The binder covers an exposed β-strand and the face of a neighbouring helix on its target, the S-adenosylmethionine decarboxylase proenzyme from the TACK group of archaea. All structures and binding effects here are computed rather than measured, so they may be mistaken.

Target sequence: MAKMKVLGRHIIAELHGCDPGLLTDLDRAIEILREAVRVSGATYLGEFHRVFEPWGGFTAIVALAESHISIHTWPEYRYAALDIFTCGETADPWRAYEYIVDAYKPERVNVTEVKRGLVKIEELLKAR

Starting minibinder, 67 residues: DVEDYDTANMDVDWKKGTLTLTAFDDESEERVSVRLSQLSPDLLEKARKLRPSLFKFPEEVKDYVNQ

Predicted structure:
Amino acid sequence: MAKMKVLGRHIIAELHGCDPGLLTDLDRAIEILREAVRVSGATYLGEFHRVFEPWGGFTAIVALAESHISIHTWPEYRYAALDIFTCGETADPWRAYEYIVDAYKPERVNVTEVKRGLVKIEELLKAR
Amino acid sequence: DVEDYDTANMDVDWKKGTLTLTAFDDESEERVSVRLSQLSPDLLEKARKLRPSLFKFPEEVKDYVNQ
Repeated sequence: MAKMKVLGRHIIAELHGCDPGLLTDLDRAIEILREAVRVSGATYLGEFHRVFEPWGGFTAIVALAESHISIHTWPEYRYAALDIFTCGETADPWRAYEYIVDAYKPERVNVTEVKRGLVKIEELLKAR
Repeated sequence: DVEDYDTANMDVDWKKGTLTLTAFDDESEERVSVRLSQLSPDLLEKARKLRPSLFKFPEEVKDYVNQ
């Protein structure tokens, strides 16, 4: 009966049927991601972003003390790929997910939660 | 507490009014999947705030279906 711990929660979401205008608006995406970080209780560290041709889709990646949030958009398919990974118990990645999905209002979402780093607590001591 | 699953998936389609929940435990290789169709508008609106941890399988899924 070993006690188990989950080191991180990883949310991977497929946002289908988003407004192409939102999927080409990088400035708005950065605002959405910063607010998502705030409501999740995570700590913002920095960001990277890039716009792609010819459709104006973008990648935005926000680094967190607790790990990261990223979004990749394909306006030509009305699709966005969302990735949220948080470690520890302070940040709640589902609050970030909920904010982002509400902001993009997809017609369909497919979301997966993967619990990462399922470890036995006694193994922590052995790592020294 | 650690949940009973290590992977869970949720698919919500607001146009079709469907919700599919799947949970998988890698260690036991057990899989439970439930699909609901023709959801009420009220439940679809609440679906924006659903997360897999709200649907513990299989007993909790049964309770949800009977709403």

At the start, the binder's first strand and the loop after it pair with the target strand. Binder D6, A8, M10, V12 and W14 make backbone hydrogen bonds with target K115, E113, V111, V109 and E107, respectively. A separate binder loop brings R51 and P52 against W94 of the target helix. Each mutant is compared with the baseline, meaning the best design so far, and every substitution is in the binder.

What M10N, V12I and R51Y do together, basically, is reduce predicted binding. In the baseline, M10 and V12 lie against target V111 and V109, while R51 forms salt bridges with target D92 and E98. The mutant cannot be placed reliably, so its contacts are unknown. Losing a hydrophobic strand residue or a positive charge could each be costly, but their effects cannot be separated.

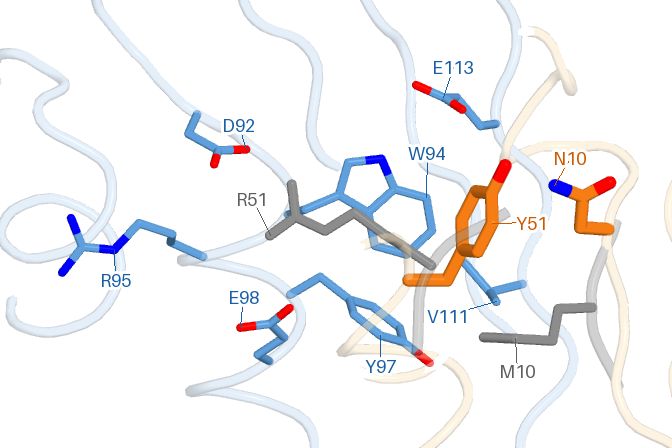
R51Y and M10N laid onto the earlier pose near target D92, W94, E98 and V111, with old side chains gray, new ones orange and target residues blue. Dashes in these pictures mark polar contacts in a single prediction; the description keeps to bonds found in a majority of the models.

With P52I, the modelled association with the target seems to improve greatly. Proline rests on target W94, whereas isoleucine has no lasting contact of its own. The gains are nearby: binder L50, L54 and F55 now meet target Y97, W94 and E113, respectively, although binder V12 and W14 lose some packing. Proline restricts the backbone, so replacing it may let the loop present its other side chains better. P52I enters the baseline.

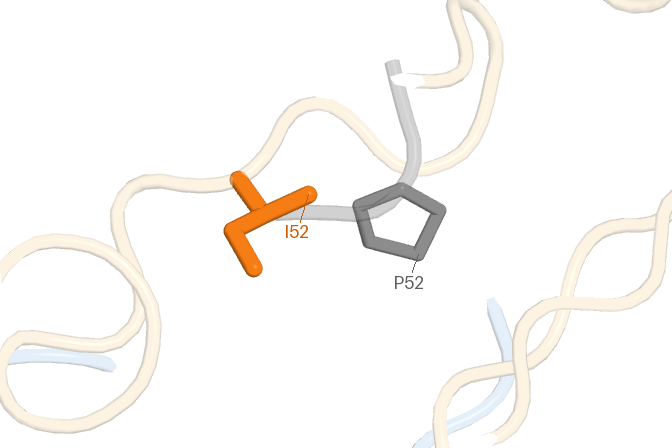
P52I, with the old binder laid onto the new pose and no target residue near enough to draw.

The predicted effect of A8V is that binding gets much weaker. This strand position keeps its backbone hydrogen bond to target E113, yet binder L50 leaves target Y97 and binder F55 leaves target K115. Valine usually suits strands, but its extra bulk here may disturb how the rest of the binder sits.

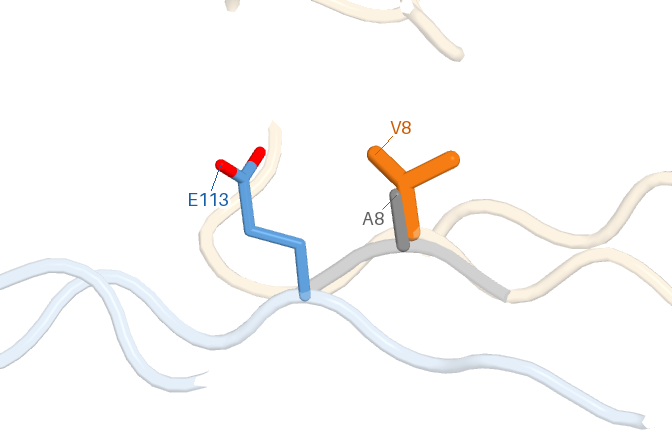
A8V beside target E113.

Following L50P, the complex is predicted to be less stable. The loop leucine packs against target Y97 and V101; proline instead touches target V109 and makes a backbone hydrogen bond to Y97. Binder K49 and R51 gain contacts, but M10, L54 and F55 lose some, suggesting that a stiffer loop rearranges the interface at a net cost.

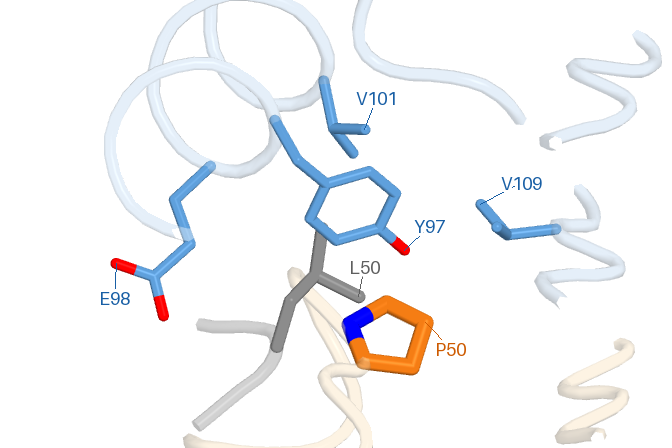
L50P among target Y97, V101 and V109.

What W14K probably does is reduce predicted binding, though the result is uncertain. Lysine, just past the end of the binder strand, retains the backbone bond to target E107 but loses the packing that tryptophan supplies there. An opposite charge apparently does not make up for a broad ring lying against this glutamate.

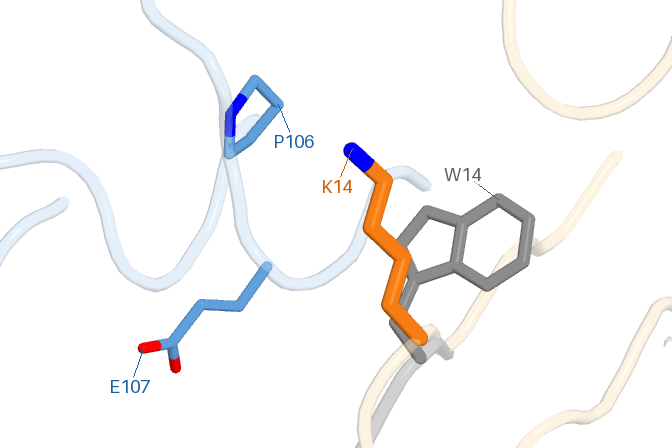
W14K next to target P106 and E107.

With W14F, the computed association seems to hold. Phenylalanine keeps both the backbone bond and the packing with target E107, and binder R51 picks up contact with target E98. A smaller aromatic ring appears sufficient, but it brings no clear advantage, so the baseline keeps tryptophan.

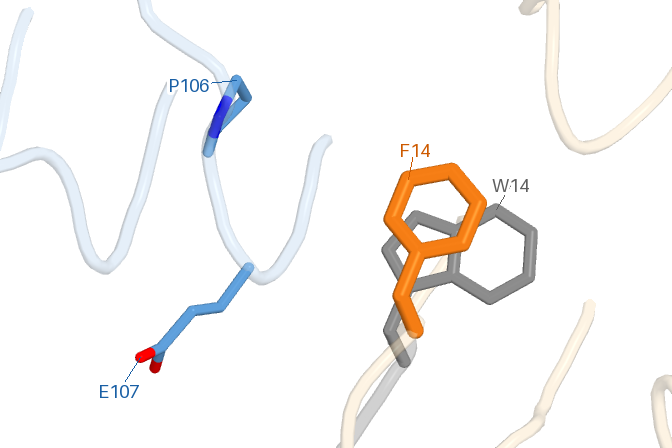
W14F next to target P106 and E107.

The expected effect of N9L is that binding gets far weaker. From the middle of the binder strand, asparagine hydrogen-bonds to target N110 and T112 and to the backbone of target V111. Leucine is similar in size but has no amide, and only grazes these residues. The lost polar network is the likely cause, and new contacts from binder L54 to target V111 and E113 do not compensate.

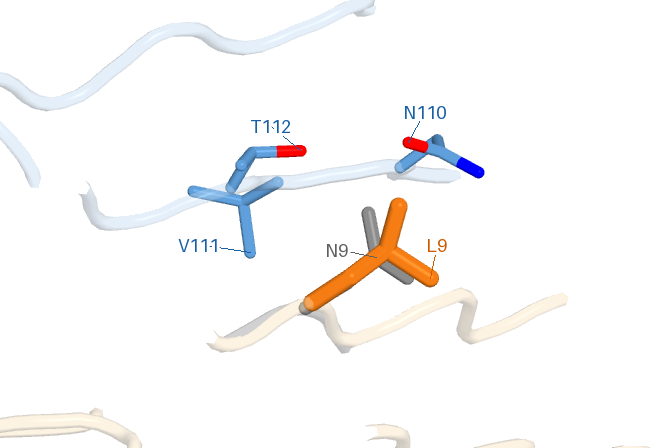
N9L facing target N110, V111 and T112.

Following M10I, the modelled complex is less stable. Both residues pair with the backbone of target V111 and pack against it, and the only loss is a distant hydrogen bond from binder E3 to target K115. The contacts explain little here, though flexible methionine may fit better than isoleucine, which branches close to the backbone.

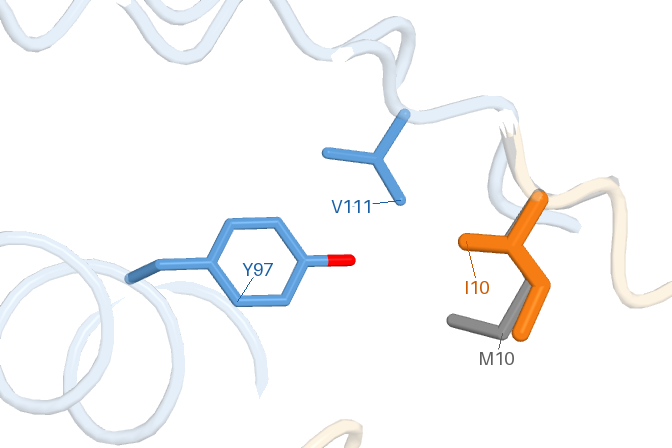
M10I near target Y97 and V111.

What D6Y, A8T and L50W do as a group is lower predicted binding. Both strand positions keep their backbone bonds, the tyrosine reaches target L118, and the tryptophan spreads over target Y97, V101 and V109. However, binder L54 comes off target W94, and binder F55 off target E113 and K115. Larger side chains may be gaining local contacts at the expense of others, though no single substitution can be blamed.

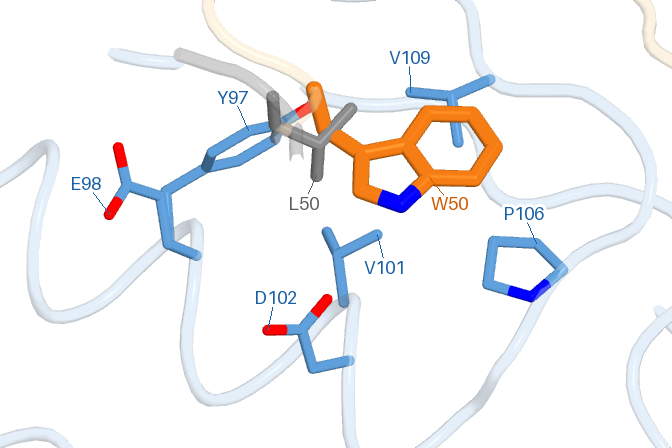
L50W among target Y97, V101 and V109.

With E3R, D6G and N9T, the predicted association deteriorates sharply. In the baseline, E3 and D6 hold target K115 through backbone hydrogen bonds and N9 supplies its polar network; the mutant has no dependable placement. Glycine may loosen the strand, and threonine may be too short to replace asparagine, but neither is tested alone.

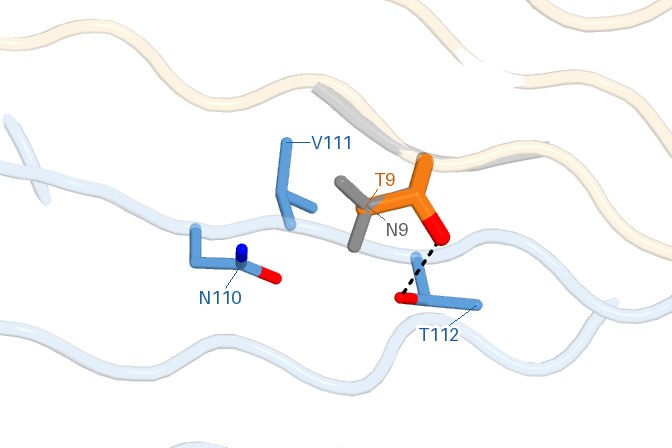
N9T facing target N110, V111 and T112.

The predicted effect of A8Q, N9I and D11E is that binding gets much weaker. Baseline D11 forms a salt bridge with target R108 and a hydrogen bond with target N110. Glutamate preserves the charge, but how this mutant docks is too uncertain to say whether those bonds survive. It also enlarges position 8 and removes the amide at position 9, both kinds of change that fare badly alone.

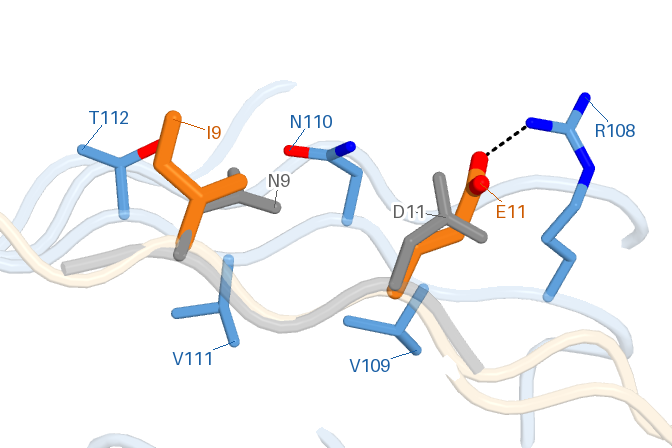
D11E and N9I along target R108 to T112.

Following N9H, D13Y and R51H, the complex is expected to be far less stable. Beforehand, D13 leans on target R108 and R51 only brushes target E98; afterwards, no trustworthy arrangement emerges. Histidine can form hydrogen bonds, but its ring may not reproduce the geometry of N9. The other substitutions could also contribute.

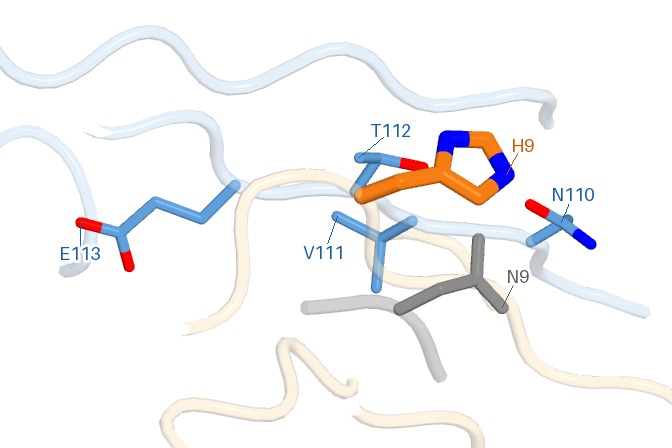
N9H laid onto the earlier pose, beside target N110 to E113.

What K62L does, basically, is boost predicted binding. Position 62 lies in the binder's second helix, where neither residue makes steady contact with the target. Binder L54, earlier in that helix, gains packing against target V111, so leucine may act indirectly by settling the helix. K62L joins P52I in the baseline.

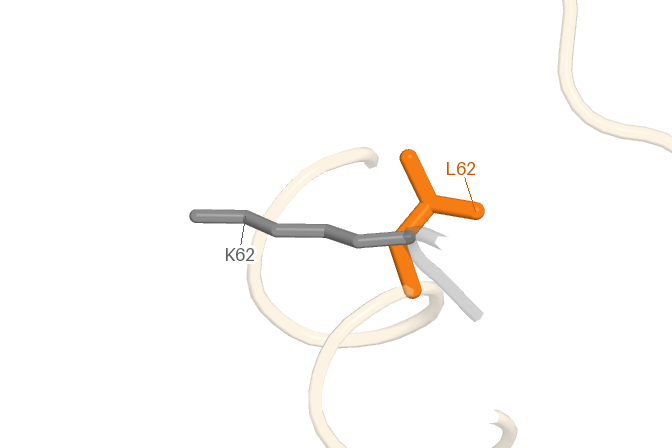
K62L, with no target residue near enough to draw.

With W14F on this new baseline, the modelled association again seems to hold. Either ring lies against target E107 with the backbone bond intact, which supports the idea that the two aromatics serve equally here. Tryptophan stays.

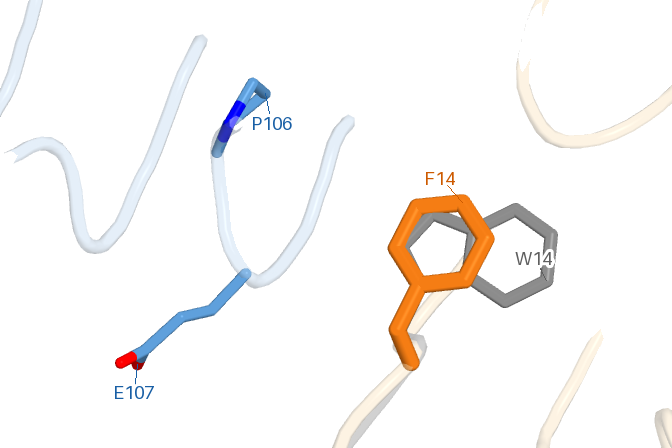
W14F beside target P106 and E107.

The expected effect of A8V, retried on this baseline, is that binding again gets much weaker. The backbone bond to target E113 persists, and binder L50 gains target V101. But binder K49, L50 and L54 lose their packing with target E98, W94 and V111, respectively. Once more, a little added bulk on the strand seems to displace contacts elsewhere.

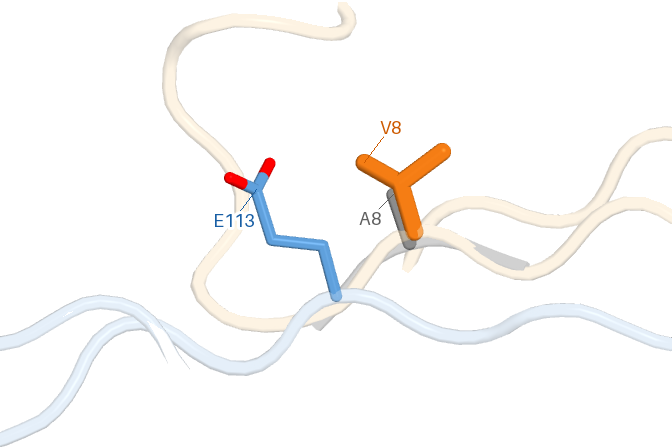
A8V next to target E113.

Following V12W, the computed complex is far less stable. Valine and tryptophan both make the backbone bond to target V109, so the contacts do not account for the drop. One possibility is that the large ring is hard to accommodate on this side of the strand.

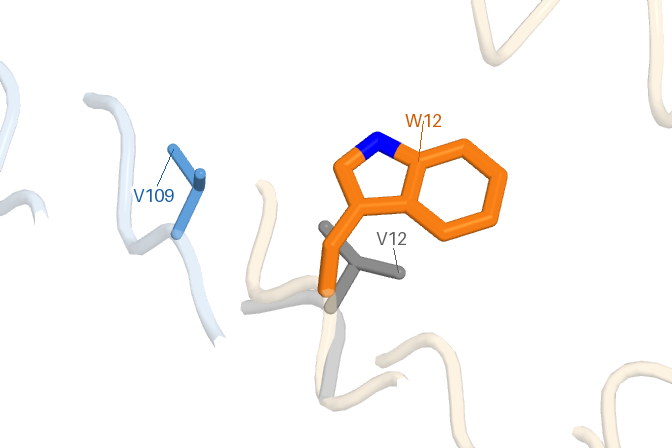
V12W beside target V109.

What D4G, A8V and W14F do together is cut predicted binding steeply. Position 4 has no steady target contact before or after, and the other two keep their backbone bonds, but the binder shifts. F14 does not pack against target E107, and binder K49 and L50 lose their hold on the target helix while F55 moves onto target W94. A8V is the main suspect, since it is damaging alone and W14F is not.

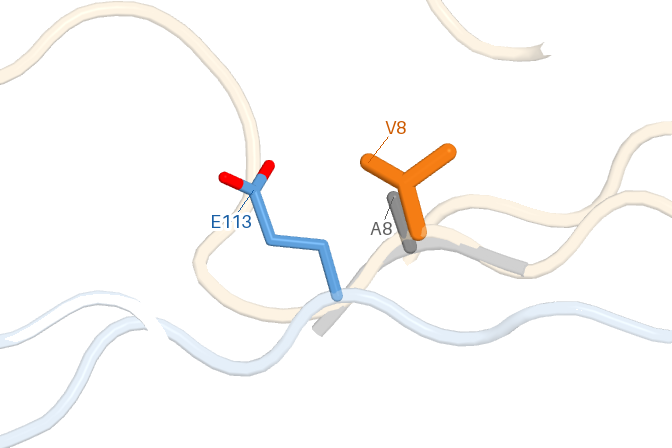
A8V shown with target E113.

With K49R, L50I and P58M, the predicted association seems to improve greatly. Where lysine merely rests against target E98, arginine forms a salt bridge, an interaction well suited to its broad guanidinium group. Isoleucine preserves leucine's packing against target W94 and Y97. Position 58 makes no steady target contact either way, though removing proline may favor the binder's second helix. The credit belongs to the set, and all three enter the baseline.

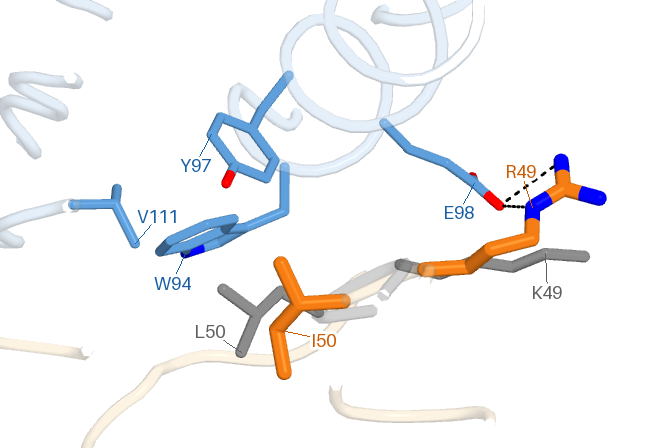
L50I and K49R near target W94, Y97 and E98.

The computed effect of I50Q is that binding gets neither stronger nor weaker. Glutamine lies against target W94 and Y97 just as isoleucine does, perhaps using its methylene groups and flat amide. This position apparently need not be strictly hydrophobic. The baseline keeps isoleucine.

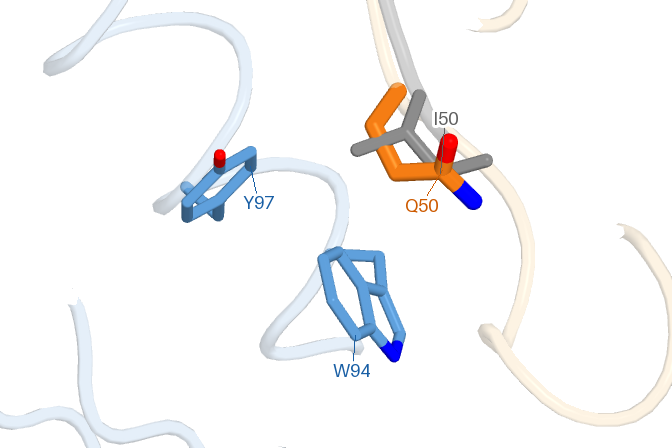
I50Q against target W94 and Y97.

The best design overall carries K49R, L50I, P52I, P58M and K62L, and is predicted, with a confidently modelled interface, to bind far better than the start.

Final sequence: DVEDYDTANMDVDWKKGTLTLTAFDDESEERVSVRLSQLSPDLLEKARRIRISLFKFMEEVLDYVNQ

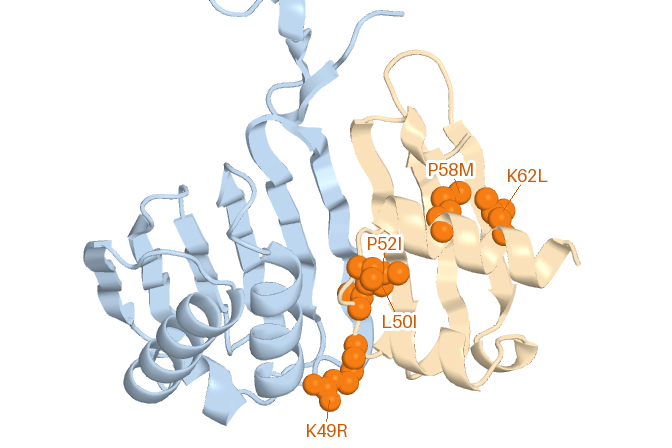
The final complex, with the target pale blue, the binder pale orange and side chains that differ from the start as orange spheres.

The predictions favor a binder that pairs a strand along target E107 to K115 and keeps that strand's side chains closely fitted. On the binder, this means a small alanine at 8, asparagine at 9 for hydrogen bonds to target N110, V111 and T112, methionine at 10 and a compact valine at 12. D11 supplies a salt bridge to target R108, and either tryptophan or phenylalanine serves at 14.

They also favor a second patch reaching the target helix: arginine at 49 facing target E98, and a side chain at 50, such as isoleucine or glutamine, that can lie against target W94 and Y97. Binder L54 and F55 extend this patch to the target strand. Away from direct contact, isoleucine at 52 and leucine at 62 each help, while methionine at 58 is supported only in combination. The changes to avoid are added bulk at 8 or 12, loss of the amide at 9, isoleucine at 10, proline at 50 or 52, and probably lysine at 14.